A winged helix-turn-helix target and a helical minibinder: a study in side-chain replacement

The target is an ArnR1-like winged helix-turn-helix domain-containing protein from Thermoproteus sp., and the sequence used may be one domain of it. Winged helix-turn-helix folds are best known from proteins that bind DNA. The binder is a small helical protein of 87 residues.

Target sequence: MTPVGEYVRYVVLARLARGPAPVEEVEALVRAAVERTGRKFDWRIWPQLLAKEVVVRDGVAELTERGRWLAAIGLRPMAAYIRRFLGVAVVP

Starting binder sequence: MSKKKKKKKLIKKLRDDKKFAEKYSRKELKRILRILLKQGLIAPEAASLAKRKTKEELIEIVMFFFKFSGEPSKELDDALDEILKIN

Predicted structure:
């Protein structure tokens, strides 16, 4: 997976680790993240990147059990990876 | 082999080599996660979520963590010292 793809996964996991959100809010965060990189990336594929980690019900996105696990384990090393390879300022 | 080289090799194996990770027992994989937690490398809720994971799930999660590891920070270096003592 490309560094931009990992950044998209990071943004979604980080937001939903704090609790459920309207899917429109998640989409806005993903679009902003892609725009911030200045790179070509189809932001619309984010559900496929997180198919096992996110469920959307009645317009609300939330983490599955797997998604909560991956966020707990991965957000800190992912943040370091994103800072190193994309130069984007992210907080664990 | 120098300690630094051993640690870099361990990172690469835990990142890429599922058969290497399978050599750890379920208990040892949970120990690895607790070491990472102690060093602040994973979030506190990881320990409670790990209680109910199978060995196969724990392998995936440890490998996921190391997927993003590059040059070791001080915290990861200290964690690797402890992980090298397992087995």
């Amino acid at each position: 997976m490309t560094p931009v793809g990992e950044y998209v996964r990071y943004v979604v996991l980080a937001r939903l680790a704090r609790g459920p959100a309207p899917v429109e809010e998640v989409e806005a965060l993903v679009r902003a993240a892609v725009e911030r990189t200045g790179r070509k990336f189809d932001w619309r594929i984010w559900p496929q990147l997180l198919a096992k980690e996110v469920v959307v019900r009645d317009g609300v996105a939330e983490l599955t059990e797997r998604g909560r696990w991956l966020a707990a384990i991965g957000l800190r090393p992912m943040a370091a990876y994103i800072r190193r390879f994309l130069g984007v300022a992210v907080v664990p | 082999m120098s300690k630094k080289k051993k640690k870099k090799k361990l990172i690469k194996k835990l990142r890429d080599d599922k058969k290497f990770a399978e050599k750890y027992s379920r208990k040892e994989l949970k120990r690895i996660l607790r070491i990472l937690l102690k060093q602040g490398l994973i979030a506190p809720e990881a320990a409670s979520l790990a209680k109910r994971k199978t060995k196969e799930e724990l392998i995936e999660i440890v490998m996921f963590f190391f997927k993003f590891s590059g040059e070791p920070s001080k915290e990861l270096d200290d964690a690797l010292d402890e992980i090298l003592k397992i087995n």

The site lay on helical parts of the target. Its core was a largely nonpolar surface formed by Trp69, Leu70, Ala72, Ile73, Gly74, Pro77, Met78 and Tyr81, with charged residues around it: Glu6, Glu65, Arg66, Arg68 and Arg76. The starting binder met this surface with helix 4, helix 5 and the loop before helix 4. Binder residues Ile42, Ala46, Leu49, Ile61, Phe64, Phe65 and Phe68 supplied nonpolar contacts, while Lys53, Glu60 and Lys67 formed salt bridges with target Glu65, Arg66 and Glu6. Structures and outcomes alike were computed by a prediction model, not measured in an assay. Each variant below was made from the incumbent, the best design at that point.

The first swap was Phe68Thr, on binder helix 5. With it in place, binding was predicted to fall sharply, and the starting design remained the incumbent. Phe68 had lain against target Glu6, Pro77, Met78 and Tyr81. The model could not place Thr68 with confidence, so none of those contacts could be relied on. A likely reason is that threonine is too small and too polar to replace an aromatic ring on this mostly nonpolar patch.

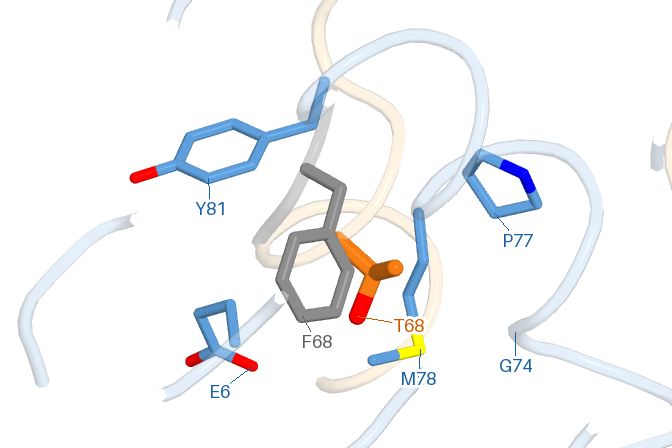
Phe68Thr laid onto the earlier design's pose, with the old side chain gray, the new one orange, and target residues Glu6, Gly74, Pro77, Met78 and Tyr81 blue. Here and below, any dashes link polar atoms that lie close in one sampled model; a bond that most other predictions lack is treated as absent in the text.

The Leu49Met variant, altered on binder helix 4, was built from the incumbent. Toward the target, it was predicted to be by far the stronger binder, and it became the new incumbent. Leu49 had rested on target Trp69; Met49 kept that contact and added one with Arg68. Nearby, binder Glu45 gained contact with Ala72 and Ile61 with Leu70. Methionine's longer, flexible nonpolar chain probably allowed the wider reach.

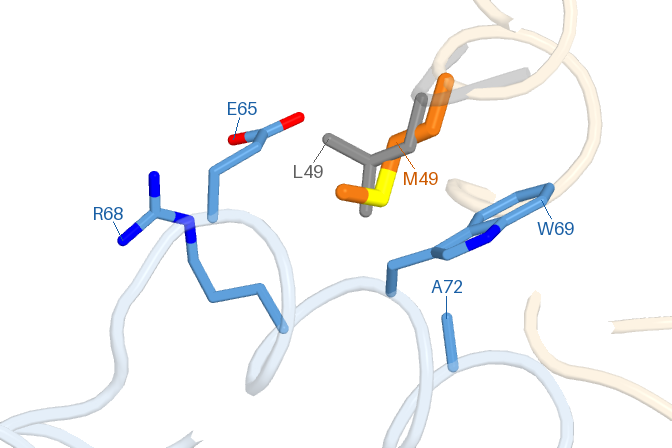
Leu49Met, shown with target residues Glu65, Arg68, Trp69 and Ala72.

Introduced into the incumbent, which now carried Met49, Leu37Ala was predicted to produce no net change in binding to the target. The incumbent was kept. Position 37, on binder helix 3, had no steady target contact before or after the swap, which probably explains the result. Glu45 lost its contact with Ala72, at no evident cost.

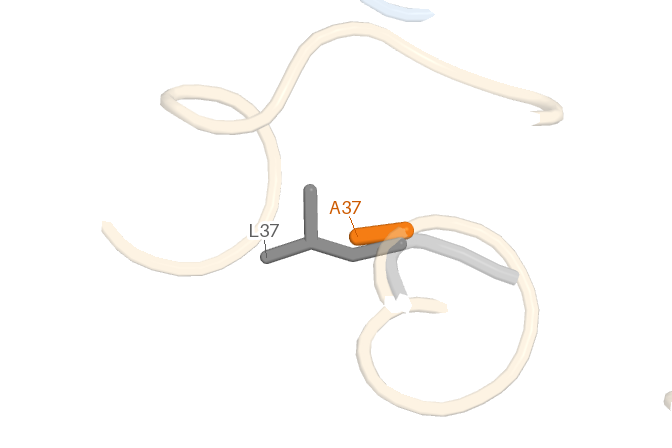
Leu37Ala on binder helix 3, with no target residue close enough to be drawn.

The next swap was Glu57Arg, on binder helix 5. With it, the binder likely ranked well below the incumbent, which stayed in place. Glu57 had made only marginal contact with target Trp69, whereas Arg57 lay firmly against it, and Glu60 also gained contact there. In exchange, Ala50 and Lys53 lost their contacts with Trp69, and Glu45 lost Ala72. The bulkier arginine may have displaced neighbors that used the same ring.

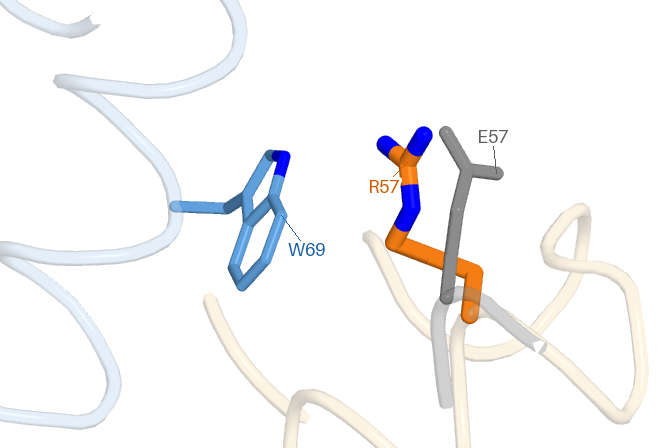
Glu57Arg beside target Trp69.

Ala46Arg, on binder helix 4, was expected to produce much looser binding than the incumbent, which was retained. Ala46 had sat against target Ile73. The position of Arg46 was uncertain in the model, and no dependable contact took the place of the old one. A long, charged side chain was probably a poor substitute for a small nonpolar one at this spot.

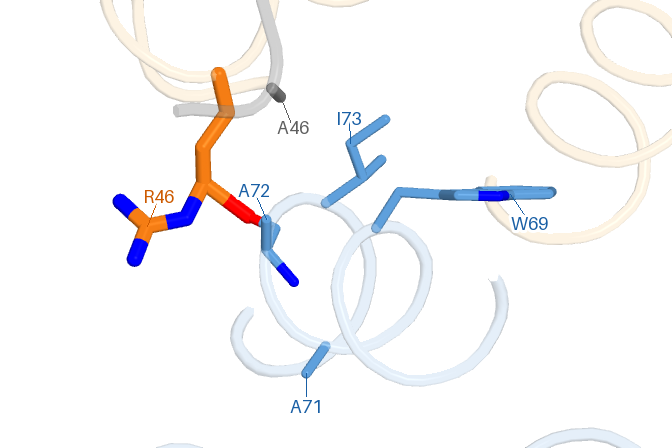
Ala46Arg, shown with target residues Trp69, Ala71, Ala72 and Ile73.

When the binder took on Ala43Ser, in the loop before helix 4, its engagement with the target was predicted to be badly impaired. The swap was not carried forward. Ala43 had made a backbone-to-backbone hydrogen bond with target Ala72 and a nonpolar contact with the same residue. Ser43 instead used its side chain to hydrogen-bond to the backbone of Ala72, and neighboring Ile42 lost its backbone hydrogen bond to Arg76. The new polar group apparently did not make up for the contacts lost.

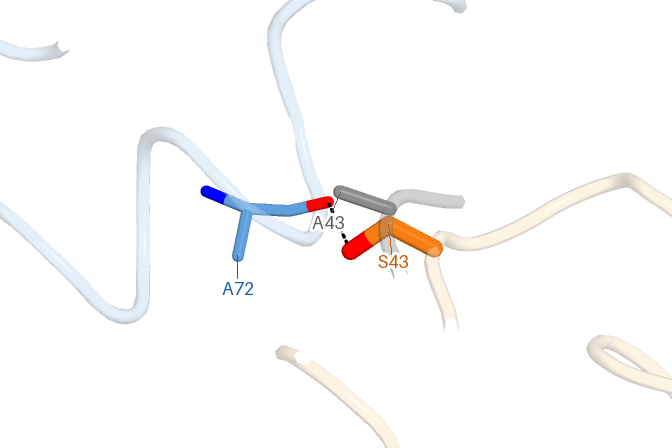
Ala43Ser beside target Ala72.

The next swap was Lys53Glu, in the loop after binder helix 4. With it in place, binding was predicted to drop steeply, and the incumbent stood. Lys53 had formed a salt bridge with target Glu65 and lain along Trp69. Glu53 placed a second negative charge near Glu65, so repulsion is the likely reason. Ala50 and Leu58 also lost contact with Trp69, and Glu45 with Ala72.

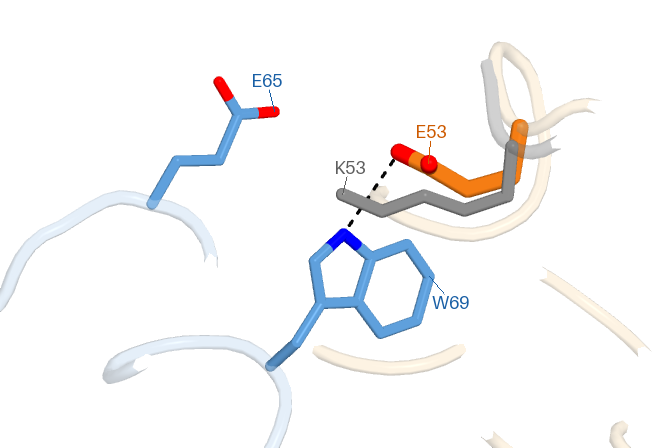
Lys53Glu, shown with target residues Glu65 and Trp69.

The Lys53Ala variant, also built from the incumbent, tested the same position without a charge. Toward the target, it was predicted to be the weaker binder, though by a smaller margin than Lys53Glu, and it was set aside. Ala53 still touched Trp69 but could not form the salt bridge with Glu65. Glu57 gained contact with Trp69, while Ala50 lost it; Glu45 lost Ala72, Ile61 lost Leu70, and Lys67 came close to the like-charged Arg9. The missing salt bridge probably accounts for at least part of the loss.

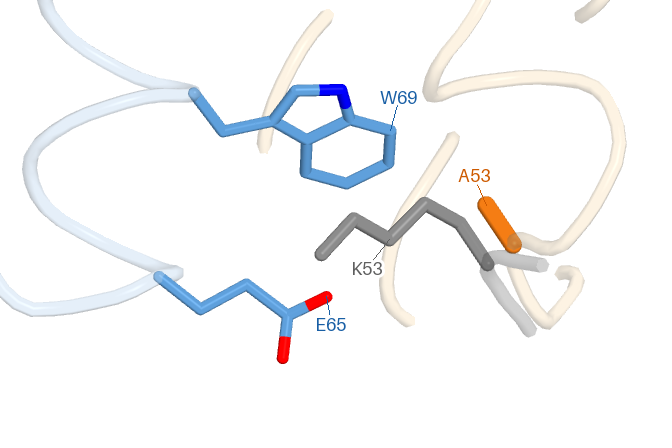
Lys53Ala, shown with target residues Glu65 and Trp69.

Introduced into the incumbent, Gly40Gln was predicted to produce no net change in binding to the target, and the incumbent was kept. Residue 40, in the loop before binder helix 4, made a backbone hydrogen bond to target Arg76 both before and after. Its survival probably explains the even result. Lys67 moved close to Arg9 and Glu45 lost Ala72, without visible effect on the outcome.

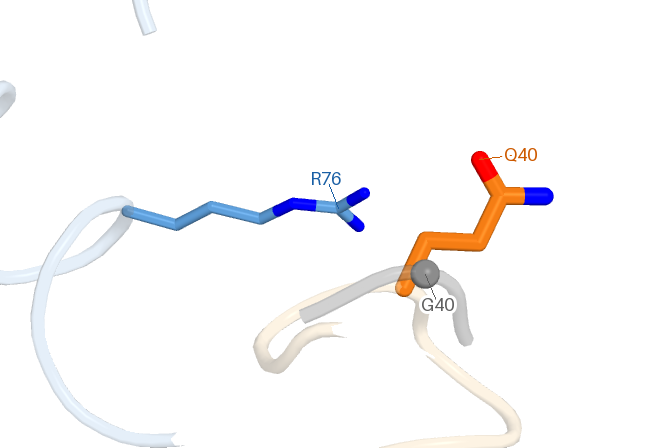
Gly40Gln beside target Arg76.

Position 68 was tried again, this time with Phe68Val. With this swap, the binder likely ranked far below the incumbent, which did not change. Val68 kept contact with target Pro77 and Met78 but lost Glu6 and Tyr81, and nearby Phe64 lost Gly74. Valine is nonpolar, so the loss here points to the size of the phenylalanine ring, and perhaps its aromatic character, as well as its lack of polarity.

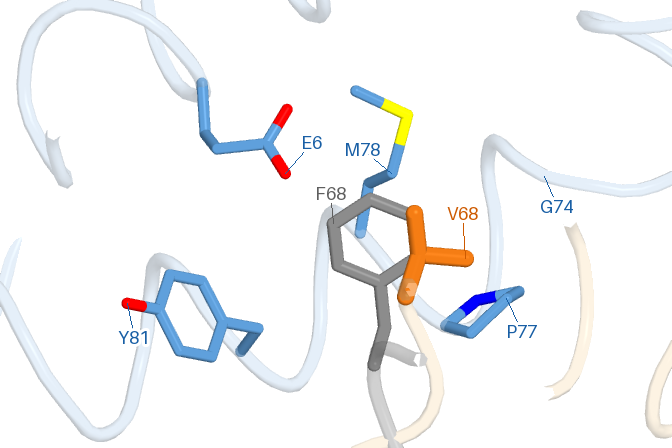
Phe68Val, shown with target residues Glu6, Gly74, Pro77, Met78 and Tyr81.

Glu60Ile, on binder helix 5, was expected to give much looser binding than the incumbent, and it went no further. Glu60 had formed a salt bridge with target Arg66; Ile60 made no steady contact with the target. An uncharged side chain cannot pair with arginine in this way, which is the probable reason for the loss.

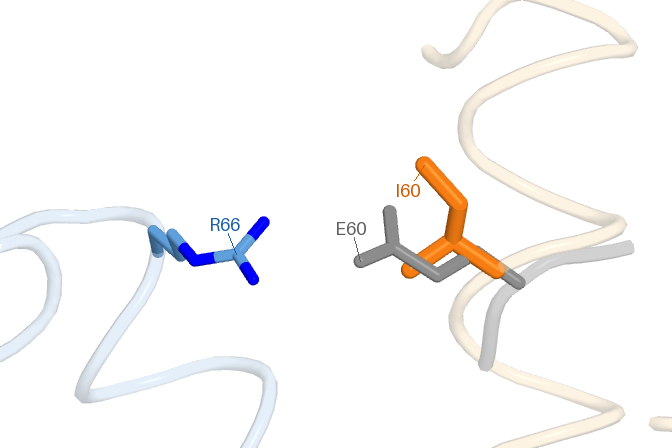
Glu60Ile beside target Arg66.

When the binder took on Leu33Met, on helix 3, its engagement with the target was predicted to be impaired, though not drastically. The incumbent remained. Leu33 had only grazed target Trp69 and Ile73, while Met33 met both more fully. Ala46 gained a backbone hydrogen bond to Trp69, Met49 a contact with Glu65, and Glu57 a contact with Trp69; only Ala50 lost its contact with Trp69. These contacts do not explain the poorer result.

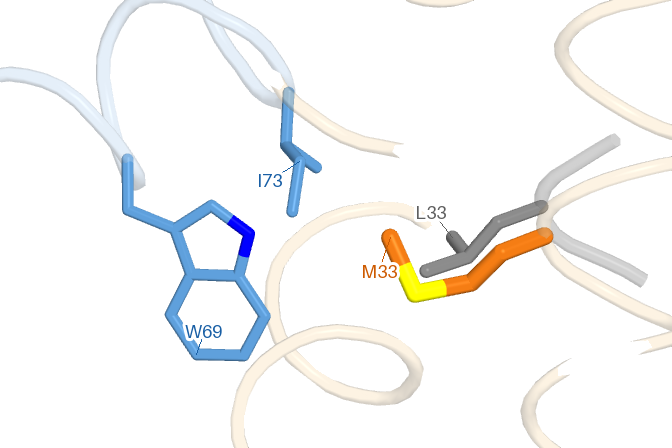
Leu33Met, shown with target residues Trp69 and Ile73.

The next swap was Leu41Phe, in the loop before binder helix 4. With it in place, binding was predicted to stay level, and the incumbent was kept. Both side chains made only slight contact with target Ile73, Arg76 and Pro77, so the added ring probably had little to act on. Glu45 again lost Ala72.

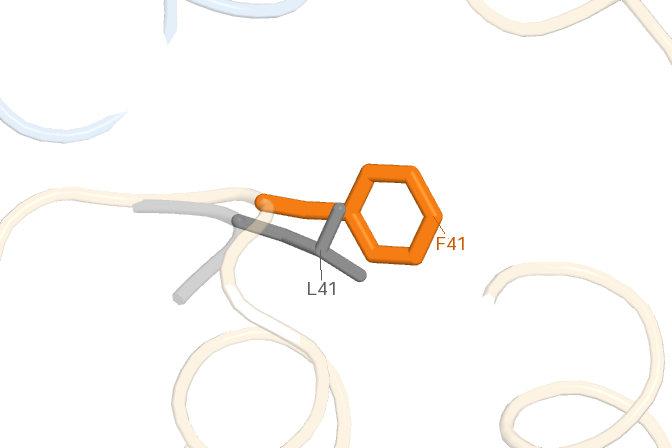
Leu41Phe in the binder loop, with no target residue close enough to be drawn.

The Gly40Asp variant was built from the same incumbent. Toward the target, it was predicted to be neither stronger nor weaker, so it was not adopted. Asp40 kept the backbone hydrogen bond to Arg76 and added a salt bridge with that residue. Why the extra ion pair brought no predicted gain is not clear from the contacts.

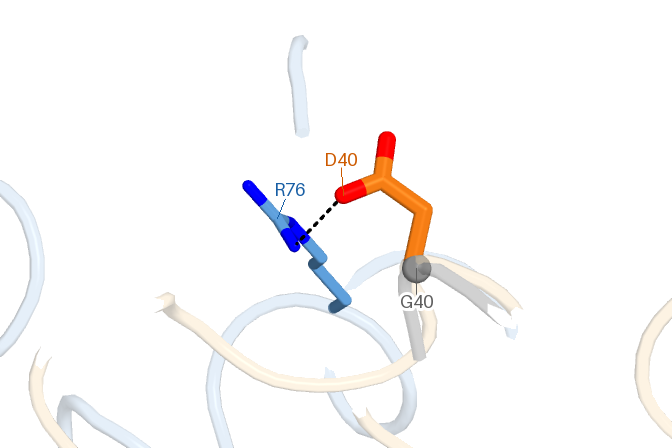
Gly40Asp beside target Arg76.

Introduced into the incumbent, Ile61Ala, on binder helix 5, was predicted to produce a clear gain in binding to the target. It became the new incumbent, carrying Ala61 together with Met49. Ala61 kept contact with target Trp69 and Ile73 but gave up Leu70. Leu33 gained contact with Ile73, while Ala46 and Phe65 lost theirs. With more contacts lost than gained, the tally does not explain the improvement.

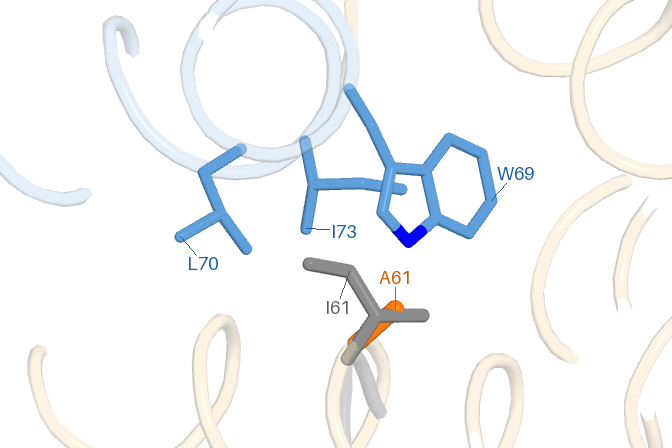
Ile61Ala, shown with target residues Trp69, Leu70 and Ile73.

The last swap was Leu14Phe, on binder helix 1. With it, the binder likely ranked alongside the incumbent, which was retained. Neither side chain had a steady contact with the target, so little direct effect would be expected.

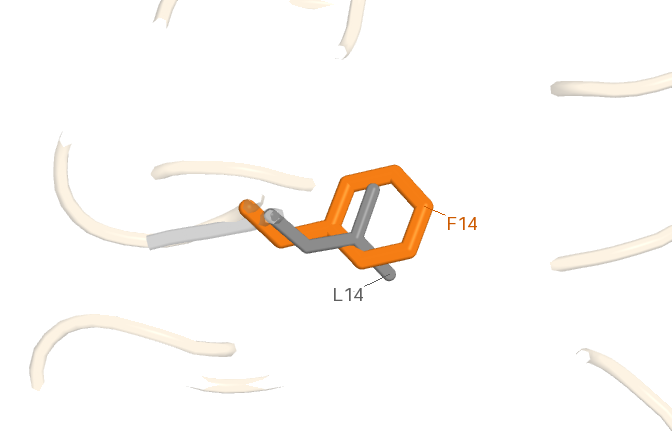
Leu14Phe on binder helix 1, with no target residue close enough to be drawn.

The best design overall was therefore the starting binder with two swaps, Leu49Met and Ile61Ala. It was predicted to bind far better than the starting design, and its modelled interface was confident.

Final binder sequence: MSKKKKKKKLIKKLRDDKKFAEKYSRKELKRILRILLKQGLIAPEAASMAKRKTKEELIEAVMFFFKFSGEPSKELDDALDEILKIN

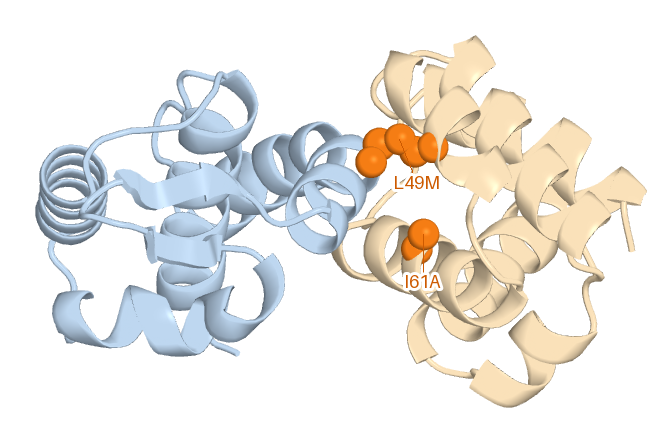
The whole final complex, with the target pale blue, the binder pale orange, and the side chains that differ from the start shown as orange spheres.

Taken together, the predictions favor a binder that covers the target's nonpolar helical surface and matches the charges around it. Position 68 needs a large aromatic side chain against Pro77, Met78 and Tyr81; threonine and valine both fell well short. Position 49 favors methionine over leucine, beside Trp69 and Arg68. Small nonpolar residues suit positions 43 and 46, where serine and arginine respectively were costly, and alanine was preferred to isoleucine at position 61, for reasons the contacts leave open.

Charge matters at the edges. Position 53 needs a positive side chain facing Glu65: removing the charge was harmful, and reversing it more so. Position 60 needs a negative one facing Arg66. Arginine at position 57 is best avoided, as is methionine at position 33, although added contacts accompanied both. Position 40 tolerated glutamine and aspartate while its backbone hydrogen bond to Arg76 held, and positions 14, 37 and 41 tolerated the single swap tried at each. More contacts did not reliably mean stronger predicted binding, so what a new side chain displaces deserves as much attention as what it touches.